# Tuning a minibinder against an HTH cro/C1-type domain-containing protein

Target sequence, possibly a single domain of the protein: MTEQFSRWDSAEYLKTEEDMANYLDACMEEAGDDPAFIAKALGTIARARGMTQVARDAGLSRESLYRALSGEGNPEFGTILKVVKALGLKLHAST

Starting binder, 79 residues: NKEYEELMKEFEELRRIVFERLKEKIKEIKKKEDLSEEEKEKLESYEKMVEDFGYEPHEDDNVIRQMLIHLRLVLKKLQ

The predicted pose of the binder on its target:
Amino acid sequence: MTEQFSRWDSAEYLKTEEDMANYLDACMEEAGDDPAFIAKALGTIARARGMTQVARDAGLSRESLYRALSGEGNPEFGTILKVVKALGLKLHAST
Amino acid sequence: NKEYEELMKEFEELRRIVFERLKEKIKEIKKKEDLSEEEKEKLESYEKMVEDFGYEPHEDDNVIRQMLIHLRLVLKKLQ
Repeated sequence: MTEQFSRWDSAEYLKTEEDMANYLDACMEEAGDDPAFIAKALGTIARARGMTQVARDAGLSRESLYRALSGEGNPEFGTILKVVKALGLKLHAST
Repeated sequence: NKEYEELMKEFEELRRIVFERLKEKIKEIKKKEDLSEEEKEKLESYEKMVEDFGYEPHEDDNVIRQMLIHLRLVLKKLQ
């Protein structure tokens, strides 16, 4: 009957751009067709980089960035692309 | 919920494996009498991971999946 919040925040362990790219790739492989899951993954990376700076680079308010990456909305694809660019990531297709 | 139970089984198994590897790395570092600053930072990081990984995950499947993915990435780095 113990209630505990997880102390585990993956953002604390994403230190390099390579870490962040590998994390997103793994999330895309796991459930890349689940927009809530992927939005939350981008949110973890954004927290690792700094929400304020990512919002600034993406041209969004912090509140808009939070909502877009919460997994509870349906952000426009253009917004997602701005976030991906602001995170310093490049998208590639493979089979 | 069968999907939740299967996800939790995978998480617990992988956590145990990662925990064992972290303990091994910690033992290796602690054998050295003169640690570089880089080695001290690694030791502190590994010990923090051991502490963090001991907490129970949320019931949210997506949170558990995210934690599972993180464990896989950590294990890859520890090899």

The site combines a target loop carrying Phe5, Arg7 and Trp8 with helices presenting Tyr13, Tyr23, Phe37 and several acidic side chains. The binder meets it mainly with helices 2 and 3. All structures and outcomes here are model predictions, and none comes from an experiment.

Each variant is built on the current lead, initially the starting binder, and compared with it.

## 1. Asp60Glu

What does Asp60Glu do at a binder loop position with no stable target contact? The ranking is essentially unchanged, and the lead stays. Glutamate is longer but finds no partner either.

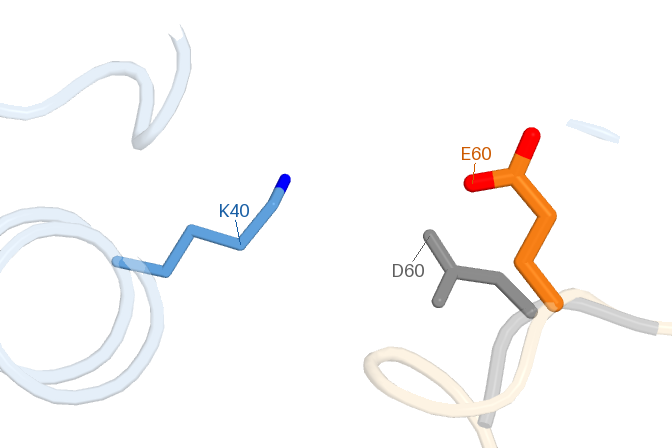
Asp60Glu near the target's Lys40, with the old side chain gray, the new one orange and target residues blue. Here and below, any dashes link polar atoms that lie close in one sampled model; the description keeps to bonds found in a majority of the models.

## 2. Phe19Ile/Asn62Asp

The binder's Phe19 has no lasting target contact, while Asn62 in helix 3 grazes the target's Phe37. How does Phe19Ile/Asn62Asp fare?

It ranks better and becomes the current lead. Ile19 stays off the interface. Asp62 packs against the target's Phe37 and Lys40 and forms a salt bridge with that lysine, despite the like-charged Asp34 nearby. The bridge is a plausible cause, but neither substitution is tested alone.

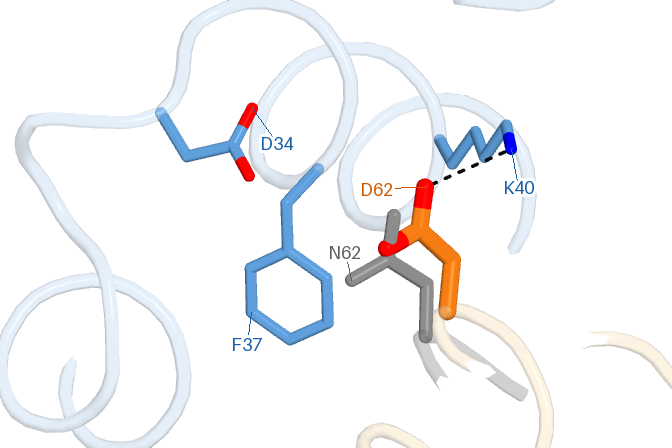
Asn62Asp with the target's Asp34, Phe37 and Lys40.

## 3. Met49Gly/Asp52Tyr/Met67Trp

The binder's Met49 packs on the target's Tyr13, Asp52 hydrogen-bonds to that tyrosine, and Met67 rests on the target's Trp8. What follows from Met49Gly/Asp52Tyr/Met67Trp?

Computed binding drops sharply, and the variant is discarded. It has no reliable placement on the target. Glycine may weaken helix 2 and the new rings may crowd the interface, but their effects cannot be separated.

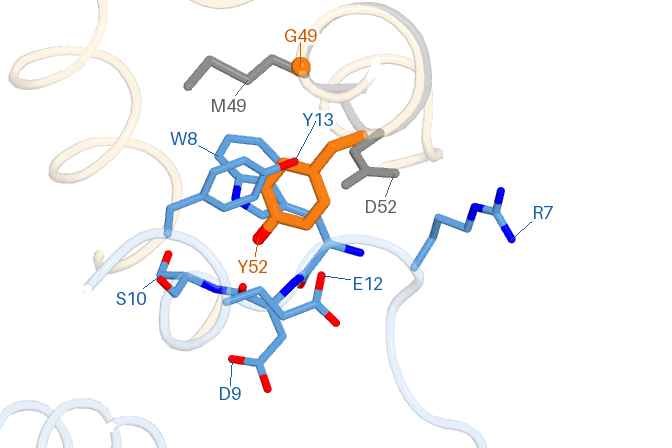
Asp52Tyr and Met49Gly overlaid on the lead's pose, with the target's Trp8, Glu12 and Tyr13.

## 4. Asp52Gln

While bonding to the target's Tyr13, Asp52 sits close to the like-charged Glu12. What happens with the neutral amide of Asp52Gln?

The variant ranks worse, so aspartate stays. Gln52 hydrogen-bonds to both target residues and packs on Tyr13, while the binder's His70 loses its packing on the target's Trp8. The longer side chain may disturb the surrounding fit.

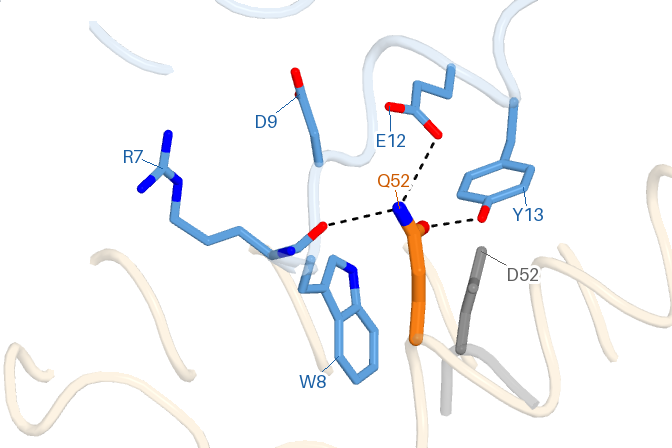
Asp52Gln beside the target's Trp8, Glu12 and Tyr13.

## 5. Met67Ala

How does Met67Ala affect a helix 3 position that leans on the target's Trp8? It is expected to hurt and is not kept. Alanine still touches the tryptophan, but a methyl group probably covers less of the ring than a long side chain does.

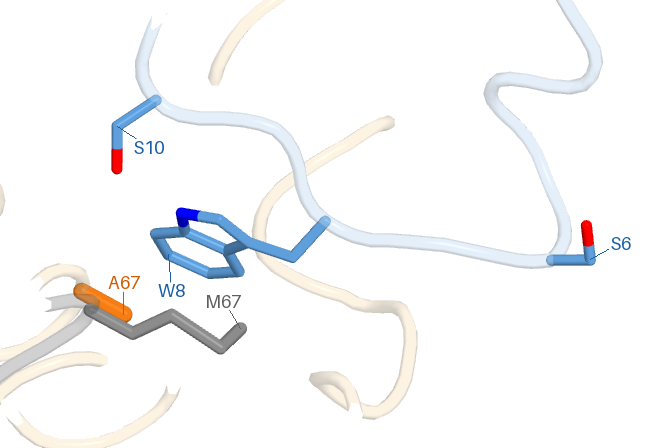
Met67Ala with the target's Ser6, Trp8 and Ser10.

## 6. Arg65Pro/Ile69Pro/Arg72His

In helix 3, Arg65 pairs with the target's Asp34 and touches Phe37, Ile69 lies across the target surface from Tyr23 to Phe37, and Arg72 pairs with the target's Glu30. Where does Arg65Pro/Ile69Pro/Arg72His land?

It is predicted to bind worse, and the lead stands. Both salt bridges disappear, Pro69 misses the target's Tyr23, and His72 only brushes Glu30. Prolines may also strain the helix, though no single substitution can be blamed.

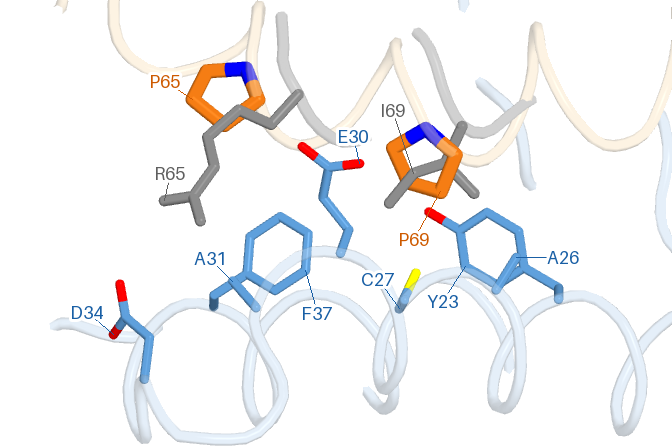
Ile69Pro and Arg65Pro facing the target's Tyr23, Glu30, Asp34 and Phe37.

## 7. Phe53Tyr/Glu59Ile/His70Asn

The binder's Phe53 packs on the target's Trp8, and Glu59 has no regular partner. His70 packs against the target's Trp8, Ser10 and Tyr13, hydrogen-bonding to the first two. What comes of Phe53Tyr/Glu59Ile/His70Asn?

It ranks far worse and is dropped. No dependable pose emerges. More polar side chains at 53 and 70 may suit the aromatic surface poorly, but the combined change leaves the cause open.

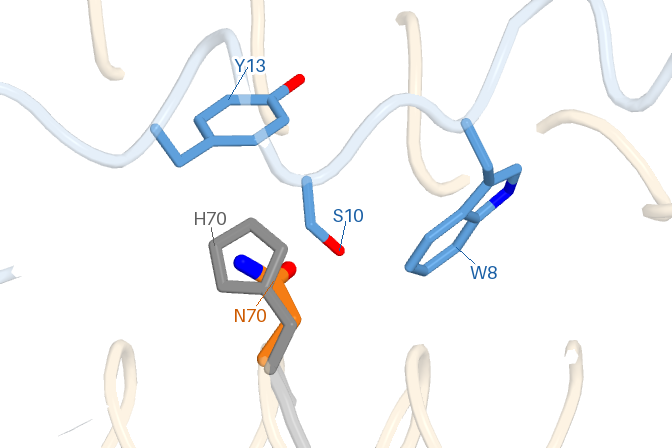
His70Asn with the target's Trp8, Ser10 and Tyr13.

## 8. Leu73Ala

Leu73, late in helix 3, packs on the target's Tyr23 and Ala26. What does Leu73Ala do?

Computed binding falls steeply, so leucine remains. This substitution alone leaves the model unable to place the binder with confidence, suggesting that leucine's bulk is a hydrophobic anchor.

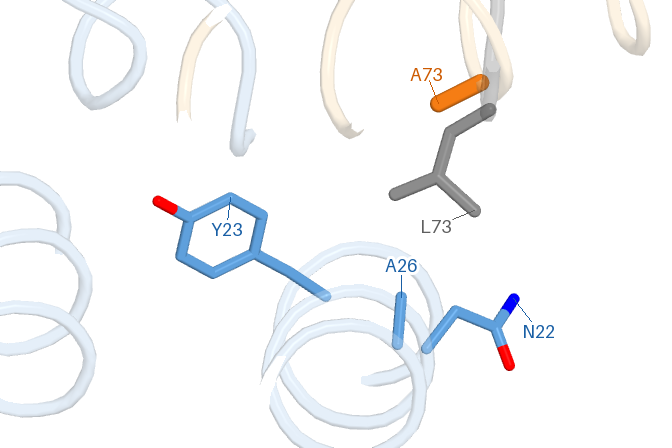
Leu73Ala opposite the target's Asn22, Tyr23 and Ala26.

## 9. Lys48His

Lys48 in helix 2 forms a salt bridge with the target's Glu12. Does Lys48His shift the ranking?

Hardly at all, and the lead is retained. His48 gives up the bridge and just skims the target's Tyr13, so this charge pair probably contributes little.

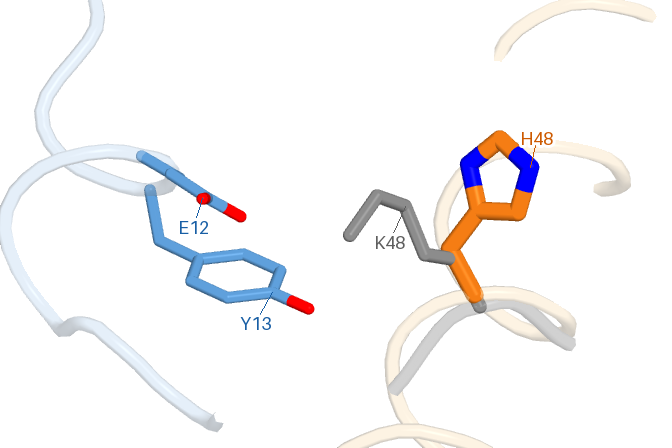
Lys48His near the target's Glu12 and Tyr13.

## 10. Gln66Glu

Gln66 hydrogen-bonds to the target's Tyr23 and Thr44 and packs on Phe37. What is the effect of Gln66Glu, which adds charge at similar size?

Computed binding goes up, making this the current lead. Glu66 hydrogen-bonds to the target's Ser10, and the binder's Tyr55 and Val63 gain packing on the target's Trp8. A carboxylate may suit the nearby hydroxyl groups, although its partners vary among later models.

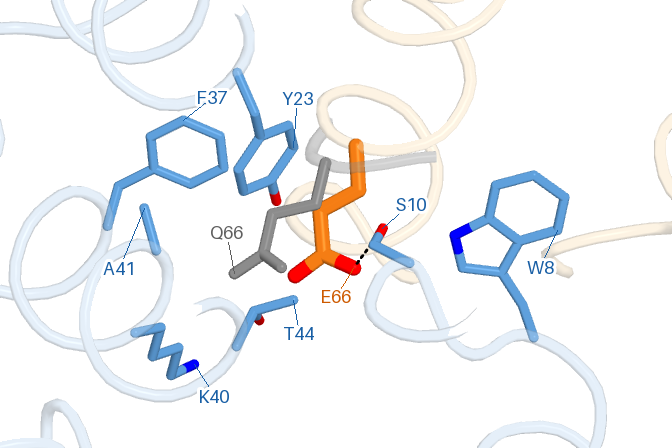
Gln66Glu among the target's Ser10, Tyr23, Phe37 and Thr44.

## 11. His70Ile

His70 now packs on the target's Trp8, Ser10, Tyr13 and Tyr23 and hydrogen-bonds to Ser10. How does the nonpolar replacement His70Ile compare?

It is predicted to bind better and takes over as lead. Ile70 keeps those packing partners without the hydrogen bond, and the binder's Phe53 gains contact with the target's Tyr13. This aromatic pocket seems to value hydrophobic filling above polar bonding.

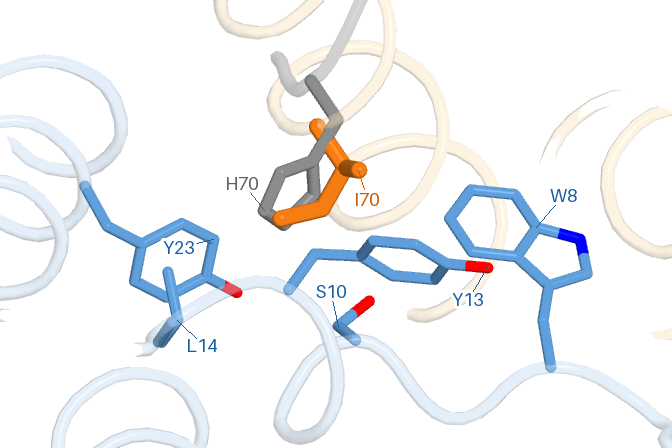
His70Ile surrounded by the target's Trp8, Ser10, Tyr13, Leu14 and Tyr23.

## 12. Met49Lys

What does Met49Lys do where helix 2 packs on the target's Tyr13? The variant ranks worse and is set aside. Lysine still reaches the ring, but the binder's Asp52 and Tyr55 lose packing on the target's Trp8 and Arg7, respectively. A charged tip may be unwelcome in this hydrophobic contact.

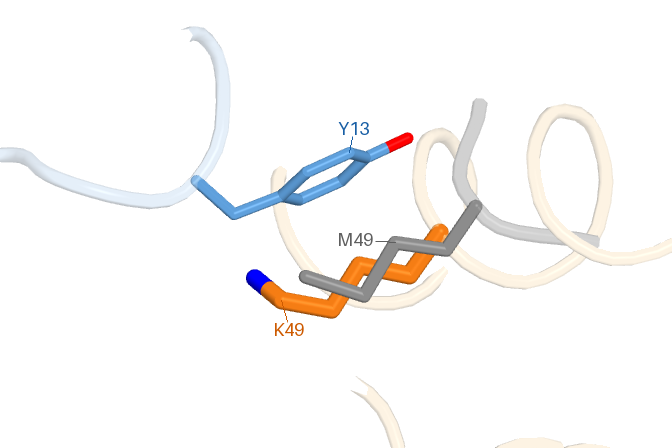
Met49Lys against the target's Tyr13.

## 13. Asp60Ser

Asp60 still lacks a consistent target partner, so does Asp60Ser matter? The ranking is about level, and the lead is unchanged. Serine also makes no lasting contact. As with glutamate earlier, this loop position appears tolerant.

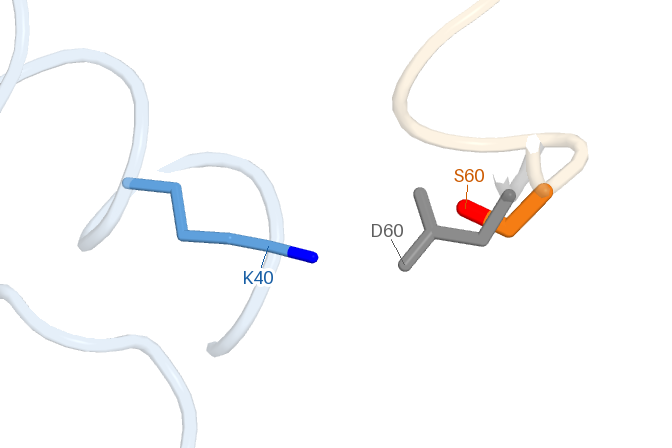
Asp60Ser near the target's Lys40.

## 14. Glu10Arg/Val63Thr/Met67Lys

The binder's Glu10 and Val63 have no stable target contacts in the current lead, and Met67 packs on the target's Trp8. What results from Glu10Arg/Val63Thr/Met67Lys?

The combination is expected to help and becomes the lead. Arg10 forms a salt bridge from helix 1 to the target's Glu30, while Thr63 remains unengaged. Lys67 keeps the packing and hydrogen-bonds to the target's Ser6 and Trp8 backbone. Unlike alanine, lysine offers a long stem and a polar tip, which may suit this loop, but the credit cannot be divided.

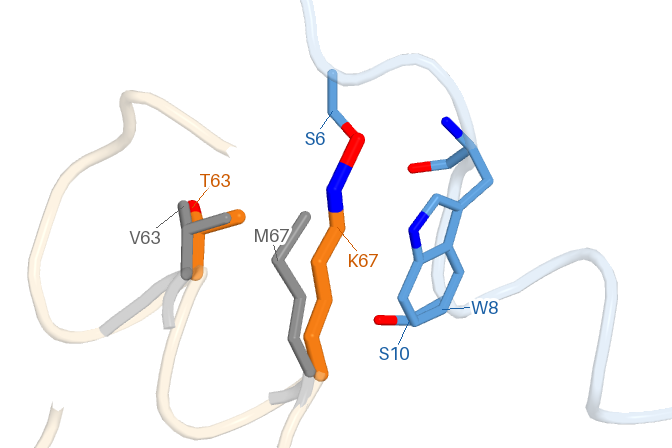
Met67Lys and Val63Thr with the target's Ser6, Trp8 and Ser10.

## 15. Glu66Asp

In the current lead, Glu66 hydrogen-bonds to the target's Tyr23 and Thr44 and packs on Tyr23 and Phe37. How does the shorter acid of Glu66Asp perform?

Computed binding goes down, so glutamate stays. Asp66 bonds to the target's Ser10 and Tyr23 but no longer reaches Thr44 or Phe37. The binder's Glu59 and Lys67 also lose their bonds to the target's Ser6. Length seems to matter here alongside charge.

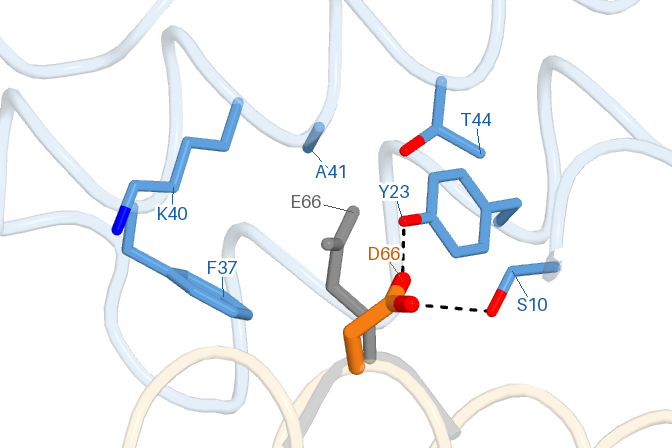
Glu66Asp with the target's Ser10, Tyr23, Phe37 and Thr44.

## 16. Asp52Arg

Asp52 now packs on the target's Trp8 and hydrogen-bonds to it through the backbone, while still bonding to Tyr13 near Glu12. What does the charge reversal Asp52Arg bring?

It ranks worse and is not adopted. Arg52 packs on the target's Phe5 and Trp8 and bonds to the Ser6 backbone, forming no bridge to Glu12 and losing the Tyr13 bond. Together with the glutamine result, this suggests that a short acid fits best among those tried.

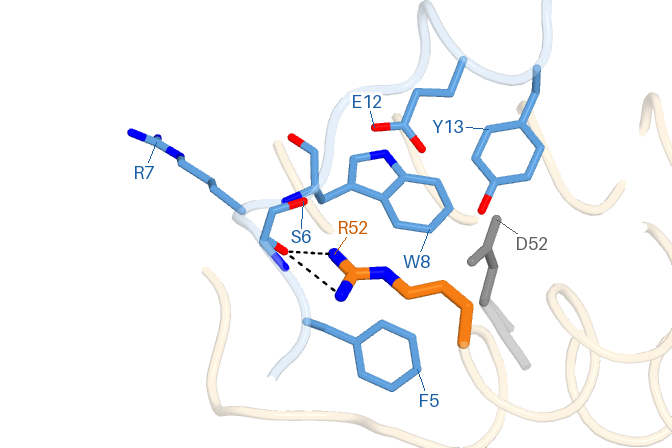
Asp52Arg with the target's Phe5, Ser6, Trp8, Glu12 and Tyr13.

## 17. Ile17Lys

Ile17 in helix 1 makes no sustained target contact. Does Ile17Lys alter anything?

Predicted binding holds about steady, and the lead stays. Lys17 also remains off the interface. The binder's Arg72 loses its salt bridge to the target's Glu30, with little apparent cost.

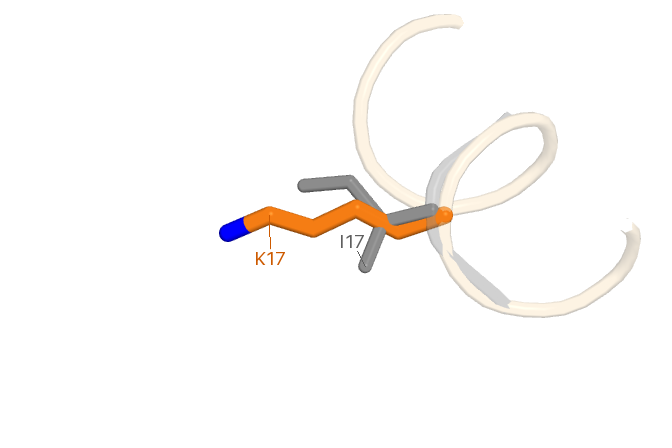
Ile17Lys, with no target residue close enough to be drawn.

## What this target wants

The best design is variant 14, carrying Glu10Arg/Phe19Ile/Asn62Asp/Val63Thr/Gln66Glu/Met67Lys/His70Ile. It ranks far better than the start, and its interface is predicted with confidence.

Final sequence: NKEYEELMKRFEELRRIVIERLKEKIKEIKKKEDLSEEEKEKLESYEKMVEDFGYEPHEDDDTIREKLIILRLVLKKLQ

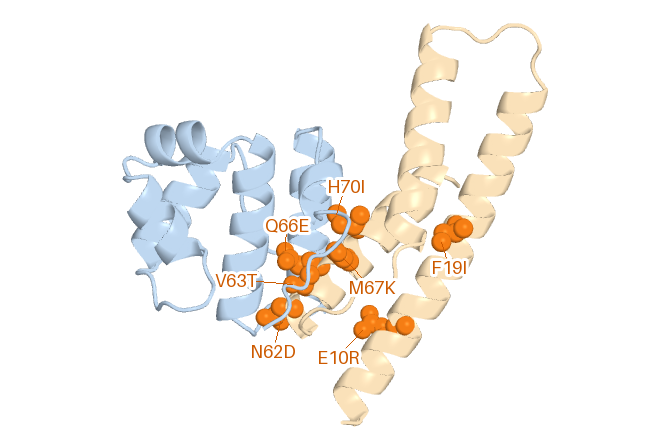
The final complex, with the target pale blue, the binder pale orange and side chains that differ from the start as orange spheres.

The predictions favor a hydrophobic core against the target's Trp8, Tyr13 and Tyr23. The strongest evidence is for leucine at binder position 73 and isoleucine at 70, followed by methionine at 49. The binder's Phe53 and Ile69 complete this surface, though neither is varied alone.

Around that core, the models prefer a short acid at 52, the longer glutamate at 66, and a long side chain at 67 over the target's Trp8. Asp62 facing the target's Lys40 and Arg10 facing its Glu30 add complementary charges, with support only from combined substitutions. Binder positions 17, 48 and 60 tolerate the replacements tried.

The predictions argue against trimming 67 or 73 to alanine, shortening 66, putting lysine at 49, or placing glutamine or arginine at 52. Prolines within helix 3 also look risky, though they appear only in combination.